Client: The target is a metallophosphoesterase family protein from Eubacteriales: MLPDNDHTIEIMNKTKTPIILCGHTHVQSKFINNLKCLLNPGSVGVSLFREGRTQFLILHGSKTTWSEEFVSLEYNVDDVINDMYNAKLNEHAPYWSLITETILRGGNISHGRVLSKAMELCKEKTGVCVWPDIPEEYWEQAVNEILEI

The starting antibody Fv, numbered sequentially along each chain, is: VH: EVQLQESGPSLVKPSQTLSLTCSVTGDSVTSRSWSWIRKFPGNKLEYMGYISSDGSTYYHPSLKSRISITRDTSKNQHYLQLSSVTTEDTATYYCANGPLEYWGEGTLVTVSA VL: DIVLTQSPATLSVTPGDSVSLSCRASQSVYRFLHWYQQKSHESPRLLIKYASMLASGIPSRFSGSGSGTDFTLSINSVETEDFGMYFCQQTQEKPRTFGGGTKLEIK

Structure prediction before any mutation:
Amino acid sequence: MLPDNDHTIEIMNKTKTPIILCGHTHVQSKFINNLKCLLNPGSVGVSLFREGRTQFLILHGSKTTWSEEFVSLEYNVDDVINDMYNAKLNEHAPYWSLITETILRGGNISHGRVLSKAMELCKEKTGVCVWPDIPEEYWEQAVNEILEI
Amino acid sequence: EVQLQESGPSLVKPSQTLSLTCSVTGDSVTSRSWSWIRKFPGNKLEYMGYISSDGSTYYHPSLKSRISITRDTSKNQHYLQLSSVTTEDTATYYCANGPLEYWGEGTLVTVSA
Amino acid sequence: DIVLTQSPATLSVTPGDSVSLSCRASQSVYRFLHWYQQKSHESPRLLIKYASMLASGIPSRFSGSGSGTDFTLSINSVETEDFGMYFCQQTQEKPRTFGGGTKLEIK
Repeated sequence: MLPDNDHTIEIMNKTKTPIILCGHTHVQSKFINNLKCLLNPGSVGVSLFREGRTQFLILHGSKTTWSEEFVSLEYNVDDVINDMYNAKLNEHAPYWSLITETILRGGNISHGRVLSKAMELCKEKTGVCVWPDIPEEYWEQAVNEILEI
Repeated sequence: EVQLQESGPSLVKPSQTLSLTCSVTGDSVTSRSWSWIRKFPGNKLEYMGYISSDGSTYYHPSLKSRISITRDTSKNQHYLQLSSVTTEDTATYYCANGPLEYWGEGTLVTVSA
Repeated sequence: DIVLTQSPATLSVTPGDSVSLSCRASQSVYRFLHWYQQKSHESPRLLIKYASMLASGIPSRFSGSGSGTDFTLSINSVETEDFGMYFCQQTQEKPRTFGGGTKLEIK
């Protein structure tokens, strides 16, 4: 849910609560409309454009109000990547592992873009696309197309 | 299995246009990106550019004023044109798919008066 | 342009030796670094994609490692058919560039 969007504003106007929490974009944000507040806490594990940071939100309550605190903490990216290789993620899901490592290092690629492309390619070729059962050839082709190869 | 074959002249005079054809079998020329690479004497490789599945192109900046990559879907071929050649364009020219998994045999083009 | 520096320029070995070839990038290419072999009078052959993924049909004695700016191609127990040129290539940014190559030759 993107802030400052006509669809988002429509949803906010229909909601009874003064604070709305959303996710999915992996980007910390706050948007206020008609005395209502839309908050996105970001991503704990896969923060976009925030290399080496885990993101979350703390809501502080009082008798009458809520206040938000956006938190972004550093973590050891090398340790996470080492854990991925120790768990053999690179062997079981080589292209997913490649994308994840690149994002953690601050590279300009996203799981969502690659997943959408891989599902499109798989559906075009086979007529069937069932997450998470996408053959690795479509992941490879998706990565190549996103990198403009 | 995808196969690629370069064809064209082996000798071109300076100032002329070098024209090469890549014939593709085992895949459609519109289904993926297709690349041109050249290898100079002395084992230096240069990525020249590509044509993507939708027909858009990318060219190496040093070649942009002289290079054209096109395709003919009815013949399942793509083409390299390099204008105003000099002796420095003498190289072995290869066509390949986008990620360079499948390469043609290569064709030596000599630019000489 | 991202410059890829391969070292050594020439490596002389006896069949059965294990060797490592270096590729260093002038700036981070993450894992978008690929390795090719080219024997005399042949076209290049893809060996390793994305720093460490073995390409289809390539023997397991070949392996790749590294990320960022420092990359290594390893050949465990060199065979006589392995002699030739080895090139690295980056696809992180345009123009896509190749290293200057390492010649693997018999001692």

Consultant: All structures and effects on binding here are model predictions, with nothing measured experimentally.

Client: What does VL p.Phe32Ile + VL p.Arg96Ile do?

Consultant: It ties with the start in silico and is not kept. In CDR-L1, VL Phe32 lies against target Leu98, Thr102 and Leu147, while isoleucine reaches only Leu147. Replacing VL Arg96 in CDR-L3 removes contact with target Ile149 and a hydrogen bond to the Glu148 backbone, which VH Tyr50 also releases. The contacts don't explain why these losses are tolerated.

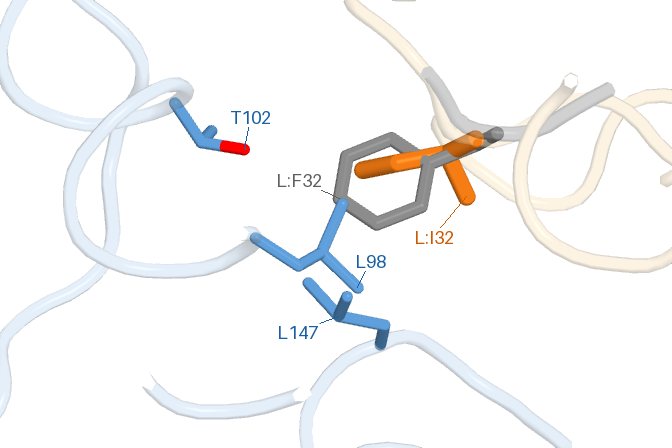
VL p.Phe32Ile beside target Leu98, Thr102 and Leu147, with the old side chain gray, the new one orange and target residues blue. The close-ups each come from a single predicted structure, whose polar contacts are dashed; the description keeps to bonds found in a majority of the models.

Client: And VL p.Ser52Asn, in CDR-L2?

Consultant: This candidate outperforms the start in silico and becomes the best design so far. Serine has no lasting partner, whereas asparagine hydrogen-bonds to target Tyr85. Its longer amide side chain probably supplies the missing reach.

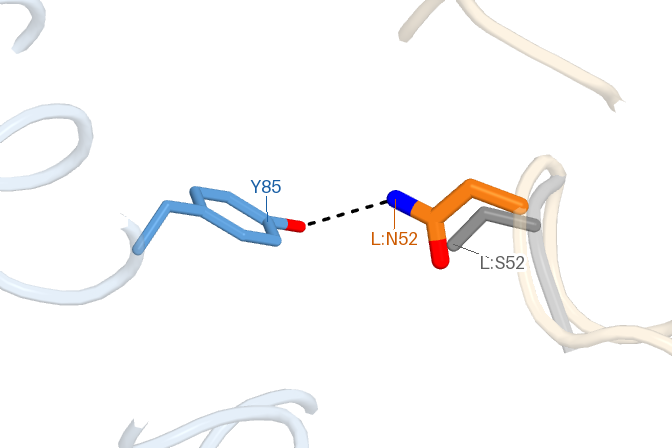
VL p.Ser52Asn with target Tyr85.

Client: How about VL p.Asn52Asp + VL p.Glu93Asp?

Consultant: The pair underperforms the best design so far in silico, so VL Asn52 stays. Aspartate loses the bond to target Tyr85, perhaps because it adds a charge and lacks the amide's hydrogen-bond donor. VL position 93, in CDR-L3, has no stable contact either way, though its mutation may share the blame.

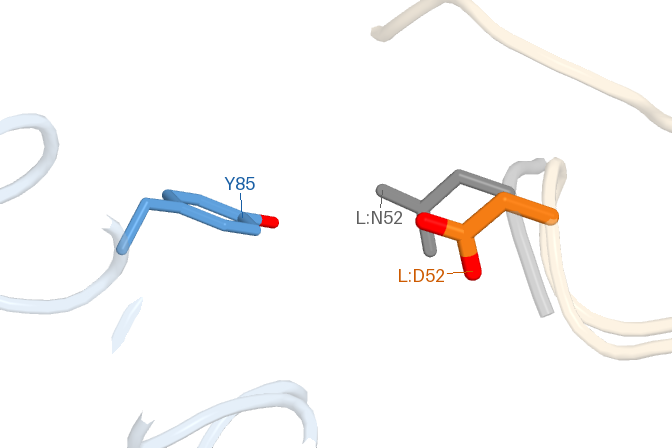
VL p.Asn52Asp with target Tyr85.

Client: What happens with VH p.Ser53Arg + VL p.Thr91Ile?

Consultant: In silico it outperforms the best design so far, and both mutations are carried forward. Neither original residue engages the target steadily. VH Arg53, in CDR-H2, now forms a salt bridge with target Glu145, despite the positive Lys117 nearby. VL Ile91, in CDR-L3, makes a hydrophobic contact with target Ile149. Either could account for the gain.

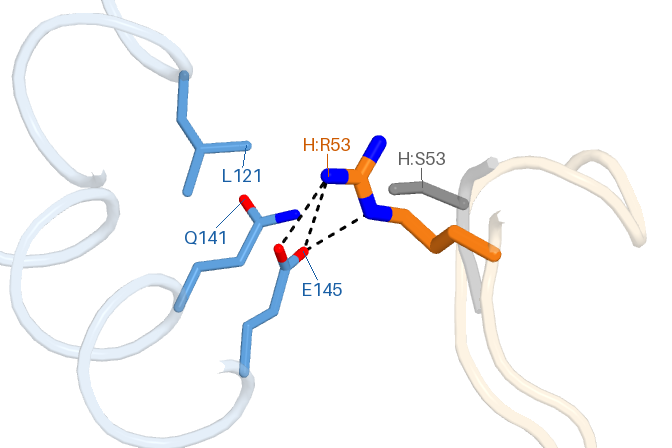
VH p.Ser53Arg near target Leu121, Gln141 and Glu145.

Client: What about VH p.Pro99Leu, in CDR-H3?

Consultant: The computed result is about level, so proline stays. Leucine trades contact with target Ile149 for Glu140 and Asn144. VH Ser33 and Ser52 gain hydrogen bonds to target Glu148, while VH Tyr50 loses one there and VL Tyr50 loses its bond to target Asn144. These changes may cancel out.

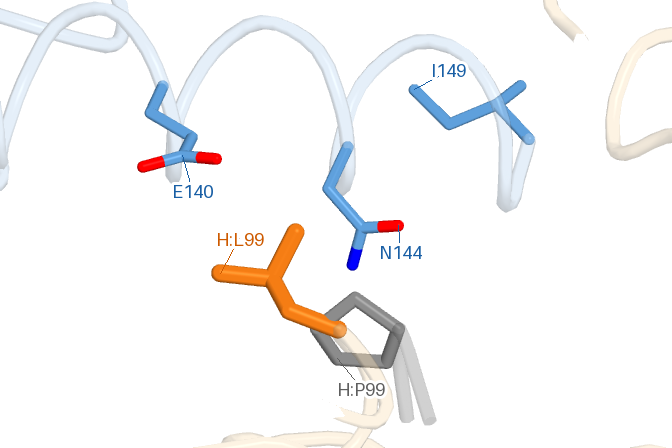
VH p.Pro99Leu among target Glu140, Asn144 and Ile149.

Client: And VL p.Tyr50Trp + VL p.Ile91Tyr?

Consultant: That matches the best design so far in silico, and neither mutation is adopted. In CDR-L2, VL Trp50 covers the same target patch of Tyr95, Leu98, Val143 and Leu147, hydrogen-bonding to Tyr95 instead of Asn144. VL Tyr91 still meets target Ile149, while VL Phe32 loses target Leu98. Larger rings seem to fit without adding much.

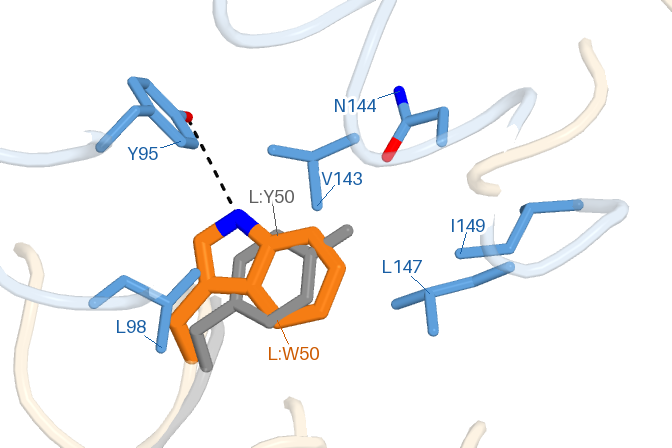
VL p.Tyr50Trp with target Tyr95, Leu98, Val143, Asn144 and Leu147.

Client: How does VL p.Lys94Tyr fare?

Consultant: About the same in silico, so lysine remains. This CDR-L3 residue gives up its salt bridge with target Glu148 but still rests against it, and VH Ser33 takes over a hydrogen bond to that glutamate from VH Tyr50. The charge pair appears dispensable.

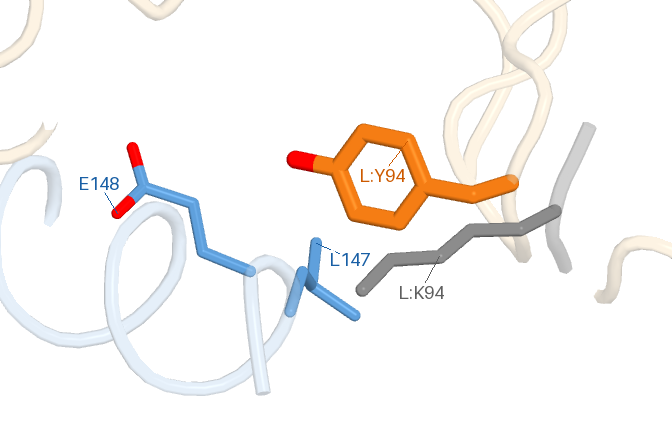
VL p.Lys94Tyr beside target Leu147 and Glu148.

Client: What comes of VH p.Tyr50Trp + VL p.Tyr50Phe?

Consultant: Together they outperform the best design so far in silico, and both are kept. VH Trp50, in CDR-H2, stays against target Glu148 without tyrosine's hydrogen bonds. VH Ser33 and Ser52 now bond to that glutamate, and VH Arg53 reaches target Leu121. Lacking a hydroxyl, VL Phe50 drops the bond to target Asn144; it also leaves Leu147 but retains Tyr95, Leu98 and Val143. VH Pro99 and VL Ile91 part from target Ile149. The rearrangement around Glu148 may be what helps, but neither mutation can be credited alone.

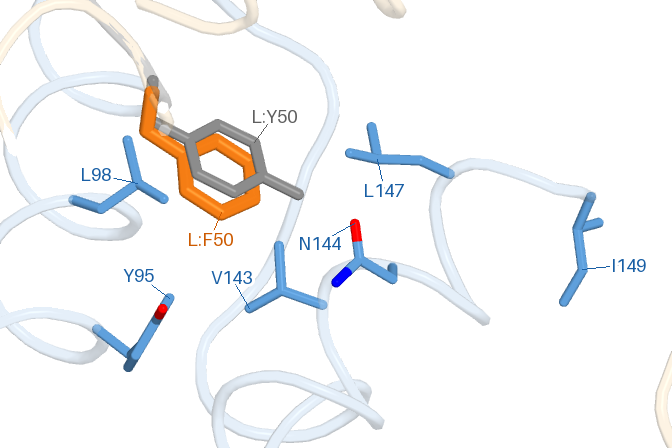
VL p.Tyr50Phe with target Tyr95, Leu98, Val143, Asn144 and Leu147.

Client: What about VH p.Asp27Val, in CDR-H1?

Consultant: The prediction hardly moves, and aspartate is retained. Valine removes the salt bridge to target Lys125 and finds no replacement contact. Such pairs can be worth little when water competes for both charges, as it may here.

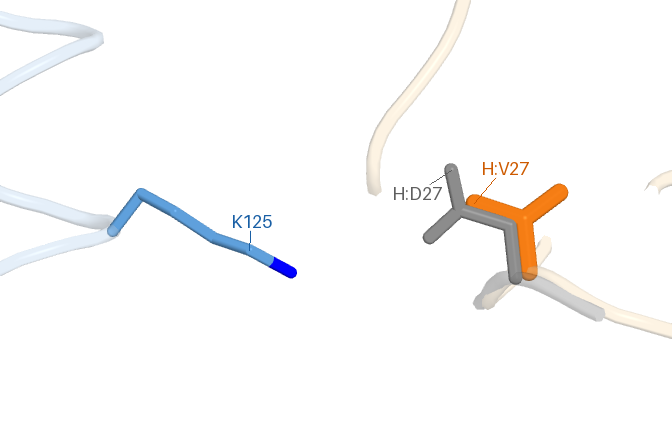
VH p.Asp27Val near target Lys125.

Client: And VL p.Phe50Met?

Consultant: It performs comparably in silico, leaving phenylalanine in place. Methionine holds target Tyr95 and Leu98 but not Val143, while VL Met53 gains contact with Leu98. A flexible hydrophobic chain can apparently stand in for the ring.

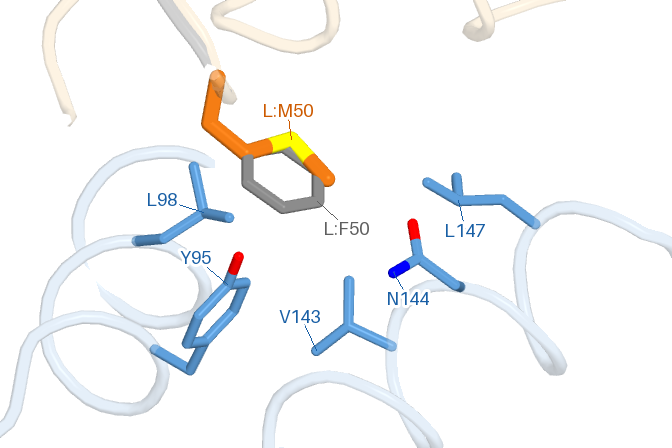
VL p.Phe50Met with target Tyr95, Leu98 and Val143.

Client: How does VH p.Pro99Ser + VL p.Phe50Tyr compare?

Consultant: It draws level in silico and is set aside. VH Ser99 touches target Asn144, as proline now does. VL Tyr50 keeps target Tyr95, Leu98 and Val143 without regaining its bond to Asn144, while VL Arg96 switches its hydrogen bonding from target Leu147 to Asn144. This suggests the hydroxyl at VL position 50 matters little.

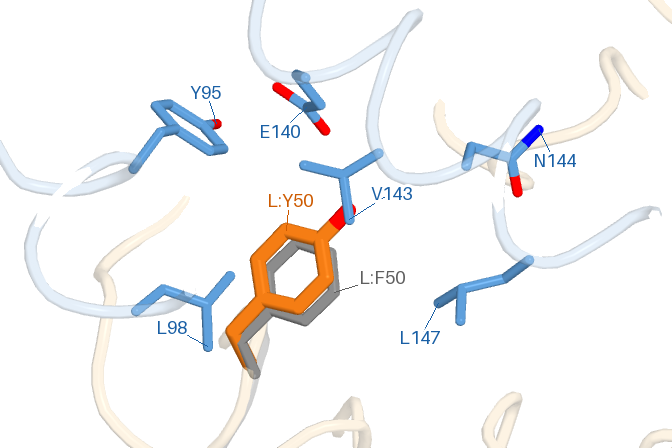
VL p.Phe50Tyr with target Tyr95, Leu98, Val143 and Asn144.

Client: What does VH p.Ser31Arg do in CDR-H1?

Consultant: Little changes in silico, so serine stays. The hydrogen bond to target Gln141 comes from this residue's backbone and survives the swap. Arginine brings a positive charge near target Lys125, and VH Asp27 loses its salt bridge there, again with no evident cost.

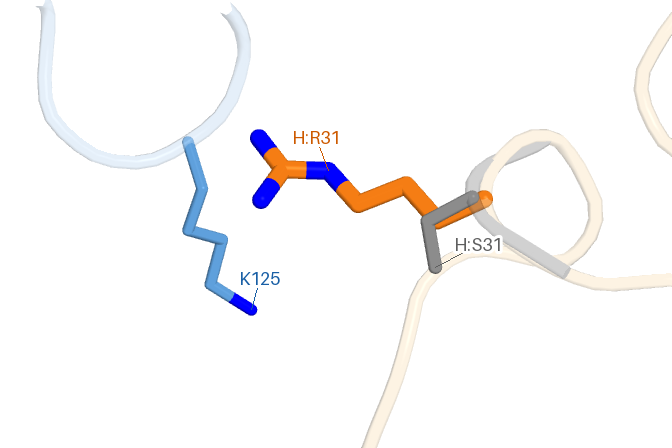
VH p.Ser31Arg near target Lys125.

Client: And VL p.Ile91Met?

Consultant: This candidate is on a par in silico and is not taken up. Isoleucine now sits against target Leu147, which methionine only grazes, and VL Arg96 loses its bond to that leucine's backbone. A snug fit here seems optional.

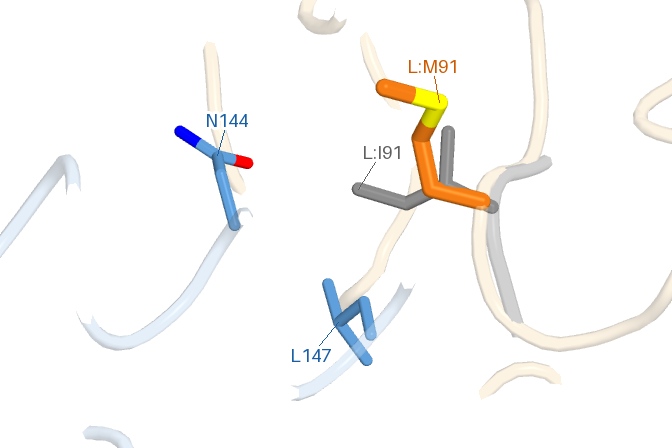
VL p.Ile91Met beside target Asn144 and Leu147.

Client: What happens with VH p.Arg53Ser + VL p.Tyr30Gly?

Consultant: It underperforms in silico by a wide margin and is dropped. Serine loses VH Arg53's salt bridges to target Glu124 and Glu145 and its contact with Leu121. In CDR-L1, glycine removes the VL Tyr30 ring from target Thr102, Arg105, Gly106 and Gly107. The antibody shifts position, and CDR-H1 loses its links to target Lys125, Gln141 and Glu148. Removing a support from each chain probably unsettles the interface, though their shares cannot be separated.

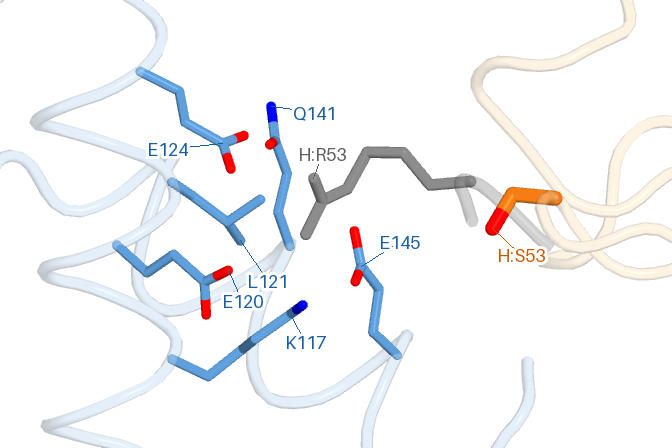
VH p.Arg53Ser with target Lys117, Leu121, Glu124 and Glu145.

Client: And VH p.Arg53Ser + VL p.Asn52Asp?

Consultant: In silico, this pair underperforms the best design so far and is discarded. The same arginine contacts vanish, as does the VH Asp27 salt bridge, and VL Asp52 merely brushes target Tyr85 where asparagine forms a hydrogen bond. Either mutation could be responsible. The decline is smaller than the previous candidate's, hinting that VL Tyr30 matters.

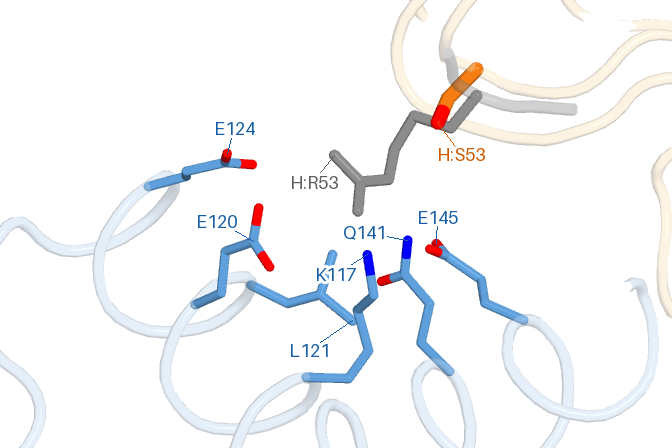
VH p.Arg53Ser near target Leu121, Glu124 and Glu145.

Client: Which design comes out best overall?

Consultant: The one carrying VH p.Tyr50Trp + VH p.Ser53Arg + VL p.Tyr50Phe + VL p.Ser52Asn + VL p.Thr91Ile. It far outperforms the start in silico, and its interface is predicted with confidence. Its sequence is: VH: EVQLQESGPSLVKPSQTLSLTCSVTGDSVTSRSWSWIRKFPGNKLEYMGWISRDGSTYYHPSLKSRISITRDTSKNQHYLQLSSVTTEDTATYYCANGPLEYWGEGTLVTVSA VL: DIVLTQSPATLSVTPGDSVSLSCRASQSVYRFLHWYQQKSHESPRLLIKFANMLASGIPSRFSGSGSGTDFTLSINSVETEDFGMYFCQQIQEKPRTFGGGTKLEIK

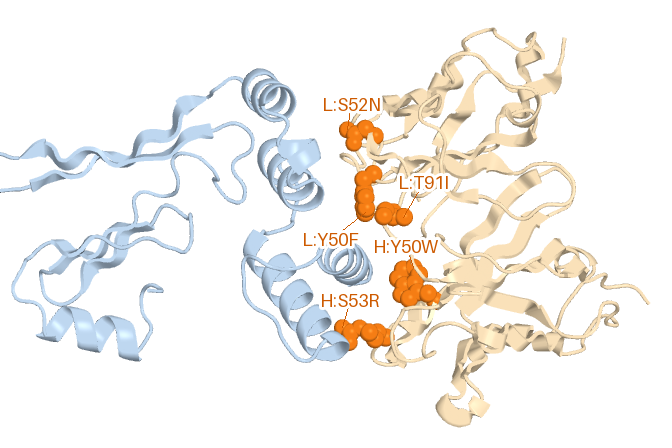
The whole final complex, with the target pale blue, the antibody pale orange and side chains that differ from the start as orange spheres.

Client: So what does this target want from a binder?

Consultant: The predictions favor a hydrophobic center with polar partners around it. Target Tyr95, Leu98, Val143 and Leu147 are covered by VL Phe32, Phe50, Met53 and Ile91. VL position 50 accepts aromatic rings or methionine, and extra bulk brings no clear gain. Beside them, VL Tyr30 lays its ring against the target's Gly106 and Gly107 loop.

The clearest polar preference is a neutral amide, VL Asn52, facing target Tyr85. Evidence from paired mutations also favors a long positive side chain, VH Arg53, by target Glu124 and Glu145, and VH Trp50 against target Glu148, with VH Ser33 and Ser52 supplying hydrogen bonds. VL Arg31 and Lys49 pair with target Glu101 and Glu140, respectively, but their importance is untested. The salt bridges from VH Asp27 and VL Lys94 appear expendable.

The predictions argue against aspartate at VL position 52 and against shrinking VH Arg53, especially together with VL Tyr30.